The binder, a nanobody, covers a helical surface on a DUF4404 family protein from Chloroflexota. One stretch of this surface is rich in acidic side chains, while the other mixes exposed phenylalanines with polar and basic residues. Nothing here is measured in a laboratory: both the structures and the effects of substitutions are computed.

Target sequence, possibly one domain of the protein: MADYKTLLQQLEGDLSKLAAASLDEDSRELVEGMREDIQDVLSSEAVPGFFSQRLSFFAMEFEADHPQLTALANQVINALSNMGI

Starting nanobody sequence: QVQLVESGGGPVEAGGSLRLSCAASGRARGILVMAWFRQAPGKEREFLSVLNRLDNSTSIADSVKGRFTMSRDPAKITVYLQMNGLKPEDTAVYYCAAAKYYDEDEADDPSFYDDWGQGTQVTVSS

Predicted complex (target, then binder):
């Protein structure tokens, strides 16, 4: 059972809930972009080389406002790092 | 859409200095990499520098190392190119470019970048 895949599914679900909330346009677009990236990884079962960078950037942008989301994103980053990504 | 707007170009005497700015707007929050290129008449676009917003690292092309420095505004999606010791050979249109991820091997390739500004002219007189 792939640990990162379960974590990604959880992260996508949390982002979906956040996207339904009241966000400014820049935050909404960053959230929706990250959701698309996650959905692409889940459907293809392949992790593009840039994905960890994108996820790290997302975690940095949302650290102050959504620490539970950034904690989950960091768990995904750690799982990917253990795979050599 | 992302919009990049360069400013700060103009005429300058040899040995002088200019500071270029590039401000990103629109759907810019997803920009991870911003870069400077220039294009002299009859030449291809030349890579000058790139900034990675994730770790704030910069890389400068050897041709301008020691004279040009790239930096960012801490509060805005804006980067700067400080150009010192300008020479007539630096006369060019200077372009800002942006991408959604960093790749060290492709950062000097114009085709890597998703968005471009319209450019700002720098003219160095002897």
């Amino acid at each position: 059972m792939a640990d990162y895949k379960t974590l990604l599914q959880q992260l996508e679900g949390d982002l979906s809930k956040l996207a339904a909330a009241s966000l400014d346009e820049d935050s909404r677009e960053l959230v929706e972009g990250m959701r698309e990236d996650i959905q692409d990884v889940l459907s293809s079962e392949a992790v593009p080389g840039f994905f960890s960078q994108r996820l790290s950037f997302f975690a940095m942008e949302f650290e102050a406002d959504h620490p539970q989301l950034t904690a989950l994103a960091n768990q995904v980053i750690n799982a990917l790092s253990n795979m050599g990504i | 859409q992302v919009q990049l707007v360069e400013s700060g170009g103009g005429p300058v005497e040899a040995g002088g200095s200019l500071r270029l700015s590039c401000a990103a707007s629109g759907r810019a929050r997803g920009i991870l990499v911003m870069a400077w290129f220039r294009q002299a008449p009859g030449k291809e676009r030349e890579f000058l520098s790139v900034l990675n917003r994730l770790d704030n690292s910069t890389s400068i092309a050897d041709s301008v190392k020691g004279r040009f420095t790239m930096s960012r505004d801490p509060a805005k999606i804006t980067v700067y190119l400080q150009m010192n010791g300008l020479k007539p050979e630096d006369t060019a249109v200077y372009y800002c470019a942006a991408a959604k991820y960093y790749d060290e091997d492709e950062a000097d390739d114009p085709s890597f970048y998703d968005d471009w500004g319209q450019g700002t002219q720098v003219t160095v007189s002897s």

Numbering is sequential along each chain and follows no antibody scheme. All substitutions are in the binder, and each trial is compared with its parent, the best design up to that point.

## Trial 1: positions 30 and 53

When p.Gly30Ser and p.Arg53Tyr are introduced into the starting design, predicted binding is greatly weakened. In the parent, CDR1 Gly30 makes a backbone hydrogen bond to target Arg54, and CDR2 Arg53 lies against target Phe57. The variant has no reliable binding geometry, so its contacts cannot be read and neither substitution can be singled out.

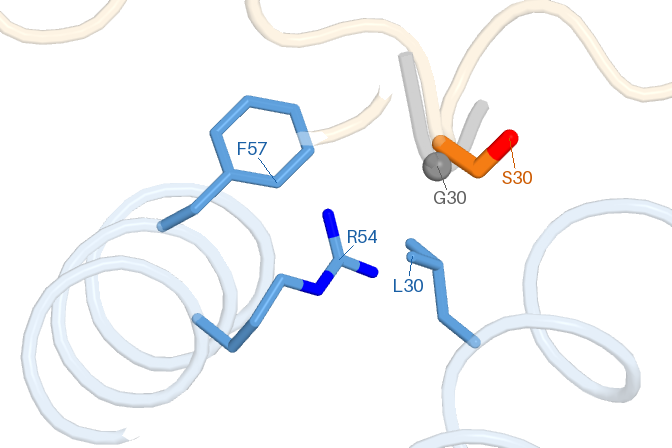
The p.Gly30Ser site near target Leu30, Arg54 and Phe57, with the old residue gray, the new one orange and target residues blue. Here and below, any dashes link polar atoms that lie close in one sampled model; the discussion ignores those that don't recur across predictions.

## Trial 2: positions 29, 33 and 102

The combination of p.Arg29Ala, p.Val33Ala and p.Tyr102Phe is predicted to reduce affinity. CDR1 Arg29 contacts target Asp26, Leu30 and Phe62, hydrogen-bonds to Ser27 and the Glu61 backbone, and forms a salt bridge with Glu61. Alanine retains only the Leu30 contact, a plausible source of the loss. Binder position 33 has no stable contact in either form, and CDR3 Phe102 keeps the backbone hydrogen bond to target Gln53.

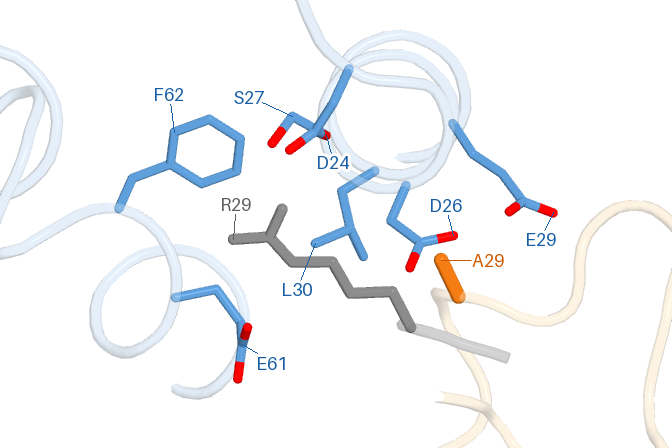
The p.Arg29Ala site with target Asp26, Ser27, Leu30, Glu61 and Phe62.

## Trial 3: positions 29, 33 and 100

Taken together, p.Arg29Pro, p.Val33Ala and p.Lys100Arg amount to a predicted gain for binding. Pro29 gives up the polar bonds of arginine but rests against target Asp26, Glu29 and Leu30, while Ala33 makes no lasting contact. In CDR3, Arg100 keeps the lysine's backbone hydrogen bond to target Arg54, leans against that residue despite their like charges, and adds a salt bridge to target Asp37.

Elsewhere, binder Arg27 gains a salt bridge to target Glu36, and binder Leu32 and Leu54 reach target Arg54 and Gln53, respectively. This trial cannot apportion the credit, and all three substitutions are carried forward.

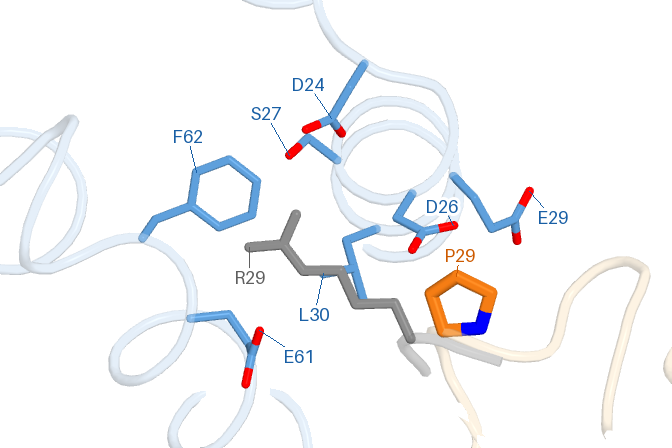
The p.Arg29Pro site with target Asp26, Glu29, Leu30 and Glu61.

## Trial 4: position 100

When p.Arg100Lys is introduced into the new parent, modelled binding is sharply weakened. The backbone hydrogen bond to target Arg54 survives, but the packing against it and the Asp37 salt bridge disappear. Binder Arg27 also stops resting against target Glu29. Positive charge alone is evidently insufficient, perhaps because the longer reach and flat guanidinium group of arginine let it engage both target residues at once.

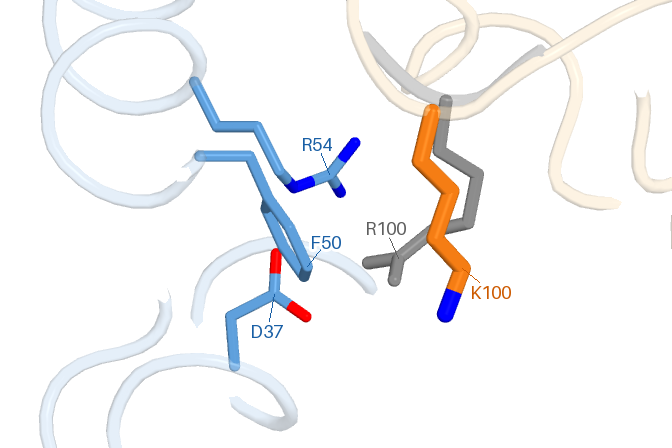
The p.Arg100Lys site with target Asp37, Phe50 and Arg54.

## Trial 5: position 54

Compared with the parent, p.Leu54Ile is predicted to lower affinity. This CDR2 leucine contacts target Gln53, Ser56 and Phe57, and isoleucine keeps all but Ser56. The two side chains are equal in size and similarly hydrophobic, so branching closer to the backbone probably gives a poorer fit against the helix.

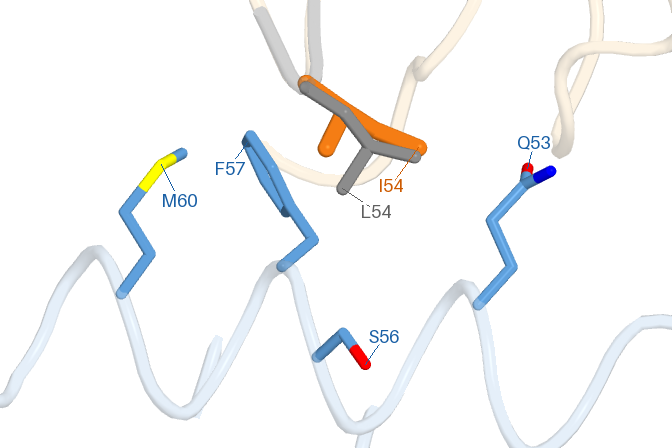
The p.Leu54Ile site with target Gln53, Ser56, Phe57 and Met60.

## Trial 6: positions 32, 54 and 100

The set p.Leu32Val, p.Leu54Ile and p.Arg100Ile represents a large predicted loss. In CDR1, the shorter Val32 keeps target Phe57 but no longer reaches Gln53 or Arg54. Binder Ile54 exchanges target Ser56 for Met60. Ile100 retains its contacts with target Arg54 and adds Phe50, but cannot form the Asp37 salt bridge. The new hydrophobic contacts apparently fail to offset these losses.

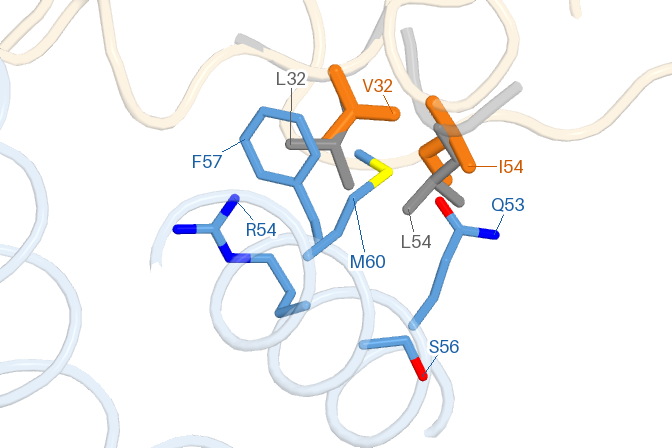
The p.Leu32Val and p.Leu54Ile sites with target Gln53, Arg54, Ser56, Phe57 and Met60.

## Trial 7: position 101

When p.Tyr101Arg is introduced, predicted binding is improved. Both side chains at this CDR3 position lie against target Phe50, and the only other change is the loss of binder Gly30's backbone hydrogen bond to target Arg54. The contacts therefore do not explain the gain, although a cation–π interaction with the ring is chemically possible. Arg101 is carried forward.

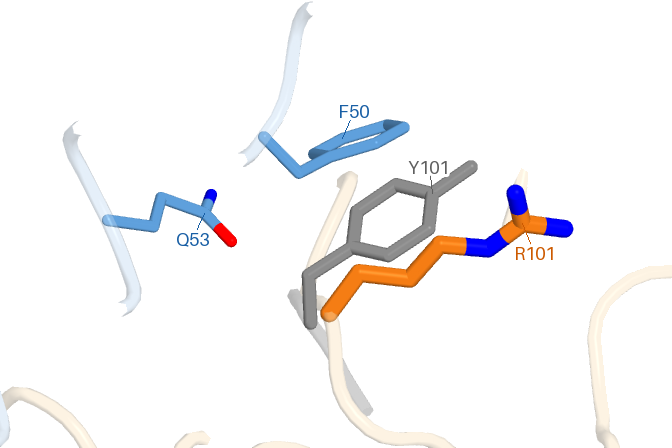
The p.Tyr101Arg site with target Phe50 and Gln53.

## Trial 8: position 29

Relative to the parent, p.Pro29Gly is predicted to reduce affinity strongly. Proline contacts target Asp26, Glu29 and Leu30, whereas the glycine variant cannot be placed on the target with confidence. Removing the ring takes away both a packing surface and a backbone restraint, which may leave CDR1 too flexible.

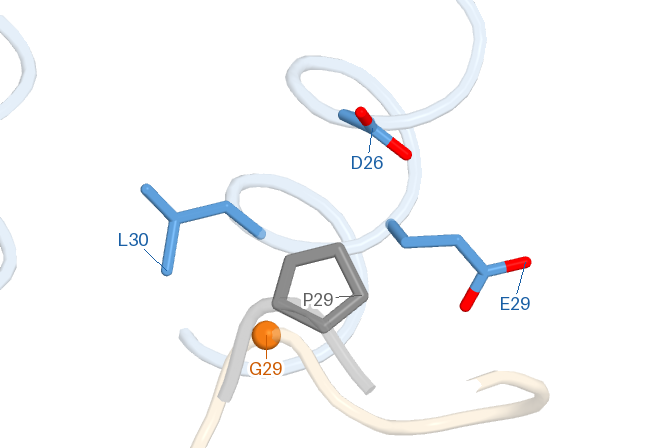
The p.Pro29Gly site with target Asp26, Glu29 and Leu30.

## Trial 9: positions 30 and 108

The pair p.Gly30Leu and p.Asp108Pro comes out as a predicted gain. Binder Gly30 only grazes target Leu30, while the new leucine sits against both that residue and target Gly33. A glycine in a helix leaves room that a neighbouring hydrophobic side chain can fill. CDR3 position 108 has no stable contact before or after, but proline could alter the loop's shape, so the gain belongs to the pair. Both join the parent.

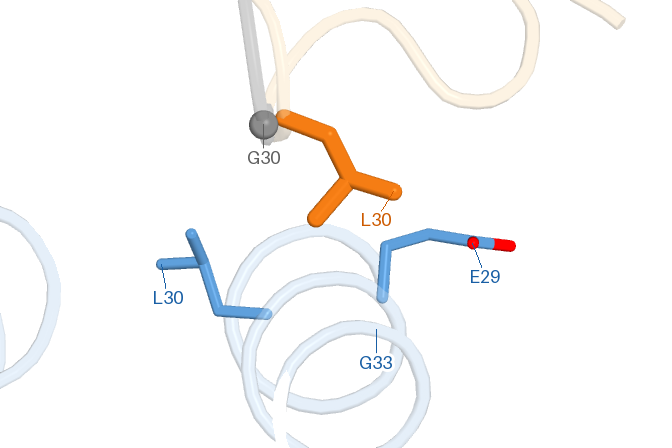
The p.Gly30Leu site with target Glu29, Leu30 and Gly33.

## Trial 10: position 29

When p.Pro29Leu is introduced, computed binding is greatly weakened. No dependable complex emerges to replace the proline's contacts with target Asp26, Glu29 and Leu30. Since both glycine and leucine fare badly, the ring's compact shape and backbone restraint probably matter more than hydrophobic bulk.

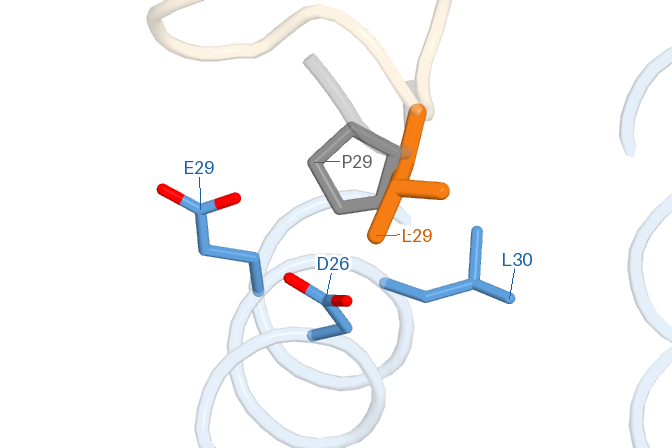
The p.Pro29Leu site with target Asp26, Glu29 and Leu30.

## Trial 11: positions 31, 32 and 101

Together, p.Ile31Val, p.Leu32Tyr and p.Arg101Asn are predicted to cut affinity substantially. CDR1 Val31 loses the isoleucine's marginal contact with target Phe57, and Tyr32 keeps target Arg54 and Phe57 but loses Gln53. Asn101 stays against target Phe50 and adds a hydrogen bond to Arg54. That extra bond does not rescue the design, and the individual effects remain unresolved.

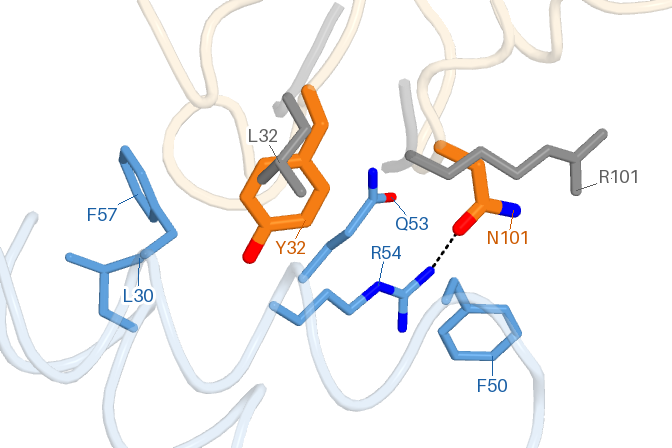
The p.Leu32Tyr and p.Arg101Asn sites with target Phe50, Gln53, Arg54 and Phe57.

## Trial 12: position 26

On its own, p.Gly26Ser is a large predicted loss. This CDR1 glycine brushes target Glu29, and serine brushes both Glu25 and Glu29. The larger changes lie elsewhere: binder Pro29 loses target Asp26, and Arg100 no longer rests against target Arg54, while binder Leu30 gains packing and a backbone hydrogen bond there. These shifts suggest that glycine permits a loop conformation that serine disturbs.

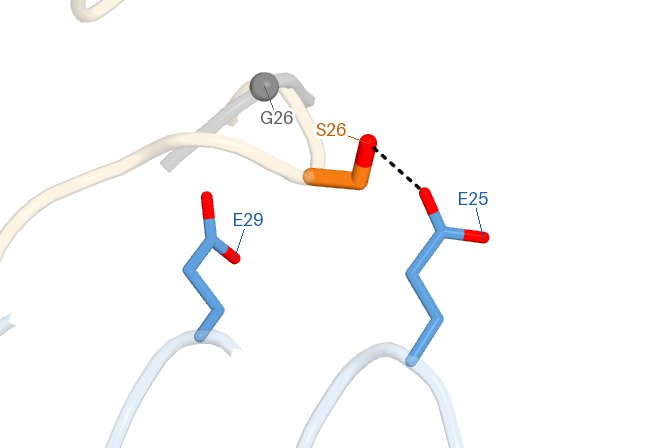
The p.Gly26Ser site with target Glu25 and Glu29.

## Trial 13: positions 27, 30 and 112

When p.Arg27Phe, p.Leu30Phe and p.Phe112Leu are introduced, predicted binding is severely weakened, and the variant's position on the target is uncertain. Phenylalanine cannot reproduce the salt bridges from CDR1 Arg27 to target Glu29 and Glu36. At binder position 30, a ring may be too large for the space beside target Leu30 and Gly33. CDR3 Phe112 only skims target Phe50 in the parent. Any of the three could contribute.

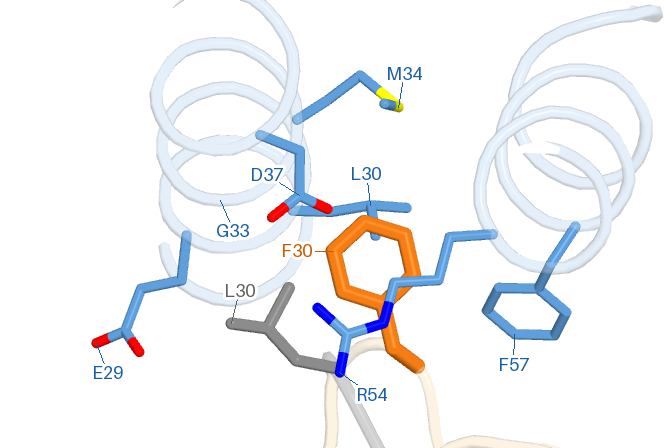
The p.Leu30Phe site with target Leu30, Gly33, Met34, Arg54 and Phe57.

## Trial 14: positions 53 and 102

Compared with the parent, p.Arg53Ser with p.Tyr102Phe is predicted to reduce affinity sharply. No credible binding geometry is obtained. Serine is probably too short to cover target Phe57 as arginine does. Because Phe102 preserves the backbone bond to target Gln53 in trial 2, position 53 is the likelier cause, although it is not isolated here.

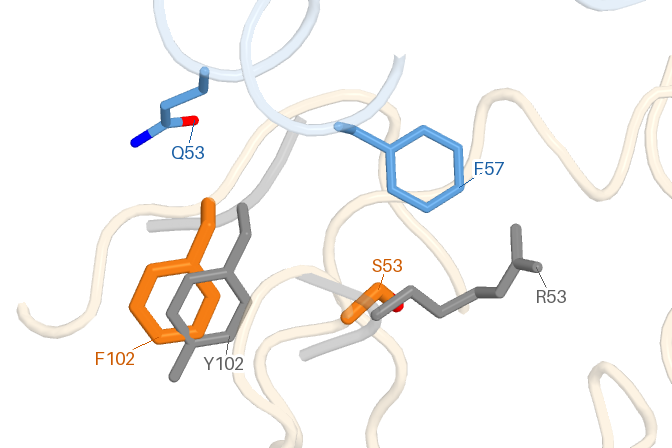
The p.Arg53Ser and p.Tyr102Phe sites with target Gln53 and Phe57.

## Trial 15: position 26

The substitution p.Gly26Asp registers as a major predicted loss. Glycine lies just within reach of target Glu29, and the aspartate variant yields no well-defined complex. Repulsion from this acidic stretch may contribute, but neutral serine also fares badly, so a backbone requirement for glycine better explains both results.

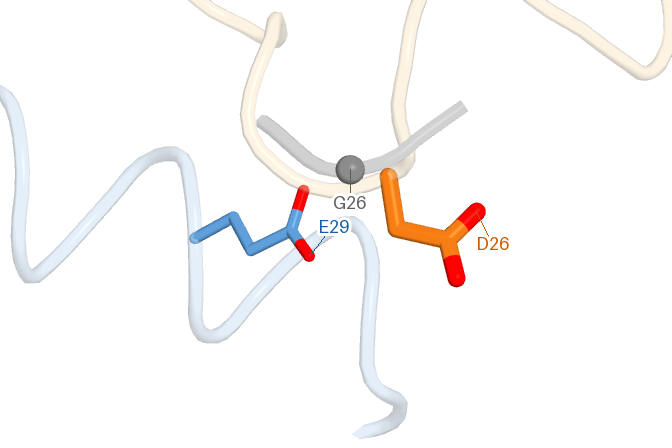
The p.Gly26Asp site with target Glu29.

## Trial 16: positions 29 and 100

When p.Pro29Ala and p.Arg100Asp are introduced, modelled binding is much weaker. Ala29 keeps the contacts with target Asp26, Glu29 and Leu30 and adds a backbone hydrogen bond to Glu29. Asp100 retains the backbone bond to target Arg54 and forms a salt bridge with it, but the Asp37 bridge is gone. Pairing with target Arg54 looks attractive electrostatically, yet apparently does not compensate for losing the arginine, the proline or both.

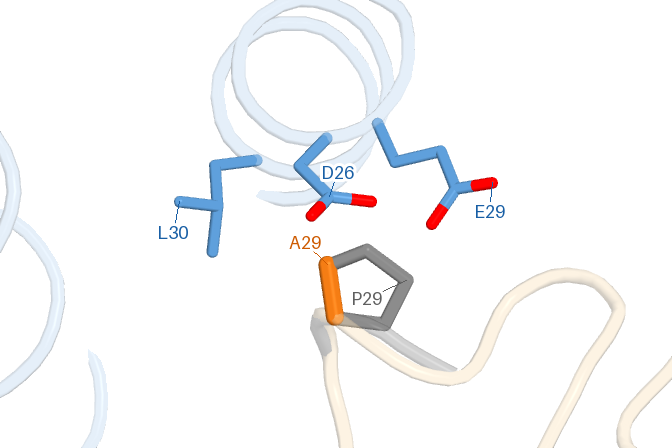
The p.Pro29Ala site in trial 16, with target Asp26, Glu29 and Leu30.

## Trial 17: positions 29, 100 and 102

The combination of p.Pro29Ala, p.Arg100Gln and p.Tyr102Phe is expected to lower affinity greatly. Ala29 and Phe102 preserve the parent's contacts. Gln100, however, loses the salt bridge to target Asp37 and the backbone bond to Arg54, which it now scarcely reaches. Binder Arg27 also loses its bridge to target Glu29. The contacts point toward position 100, in agreement with trial 4, without excluding the other substitutions.

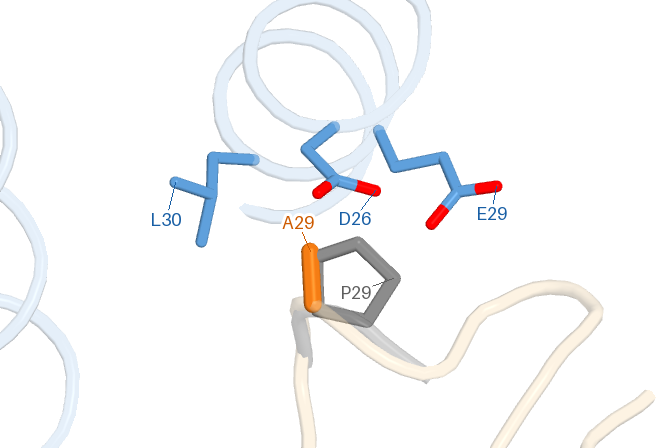
The p.Pro29Ala site in trial 17, with target Asp26, Glu29 and Leu30.

## Trial 18: position 53

Alone, p.Arg53Val amounts to a large predicted loss. Arginine lies against target Phe57, whereas the valine variant has no trustworthy placement. Tyrosine and serine accompany the same result in trials 1 and 14. A long cationic side chain may suit this aromatic ring in a way that short or uncharged ones do not.

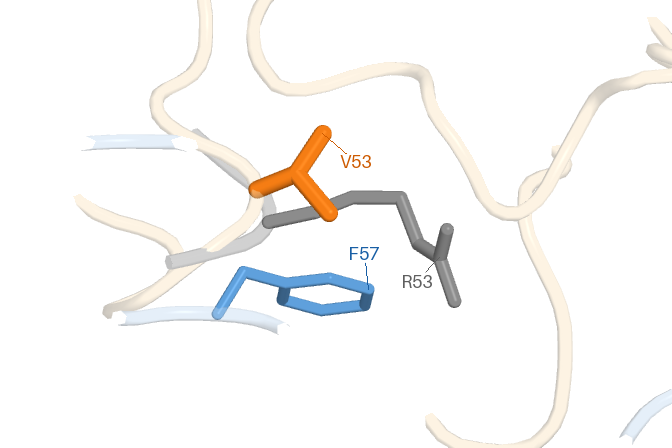
The p.Arg53Val site with target Phe57.

## Resulting design

The best design is that of trial 9, carrying p.Arg29Pro, p.Gly30Leu, p.Val33Ala, p.Lys100Arg, p.Tyr101Arg and p.Asp108Pro. It is predicted to bind far better than the starting nanobody, and its interface is modelled with confidence.

Final sequence: QVQLVESGGGPVEAGGSLRLSCAASGRAPLILAMAWFRQAPGKEREFLSVLNRLDNSTSIADSVKGRFTMSRDPAKITVYLQMNGLKPEDTAVYYCAAARRYDEDEAPDPSFYDDWGQGTQVTVSS

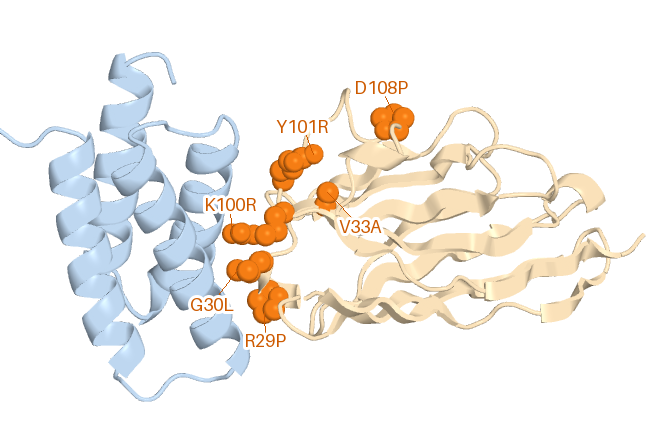
The whole final complex, with the target pale blue, the binder pale orange and side chains that differ from the start as orange spheres.

## What the target asks of a binder

Along the acidic stretch, the predictions favor binder Arg27 pairing with target Glu29 and Glu36, and Arg100 bridging to target Asp37 while lying against Arg54. Nearby, they favor glycine at binder position 26, a compact, rigid proline at 29, and leucine at 30 over target Leu30 and Gly33. Along the aromatic stretch, they favor binder Arg53 against target Phe57, Arg101 against Phe50, and leucines at 32 and 54 spanning target Gln53 and Phe57. Binder position 102 contributes a backbone hydrogen bond to target Gln53.

Single substitutions support the choices at binder positions 26, 29, 53, 54, 100 and 101, whereas those at 27, 30 and 32 rest on combined changes. The predictions argue against adding a side chain at 26, opening the proline ring at 29 or shortening Arg53. They also disfavor two seemingly conservative swaps, isoleucine for Leu54 and lysine for Arg100.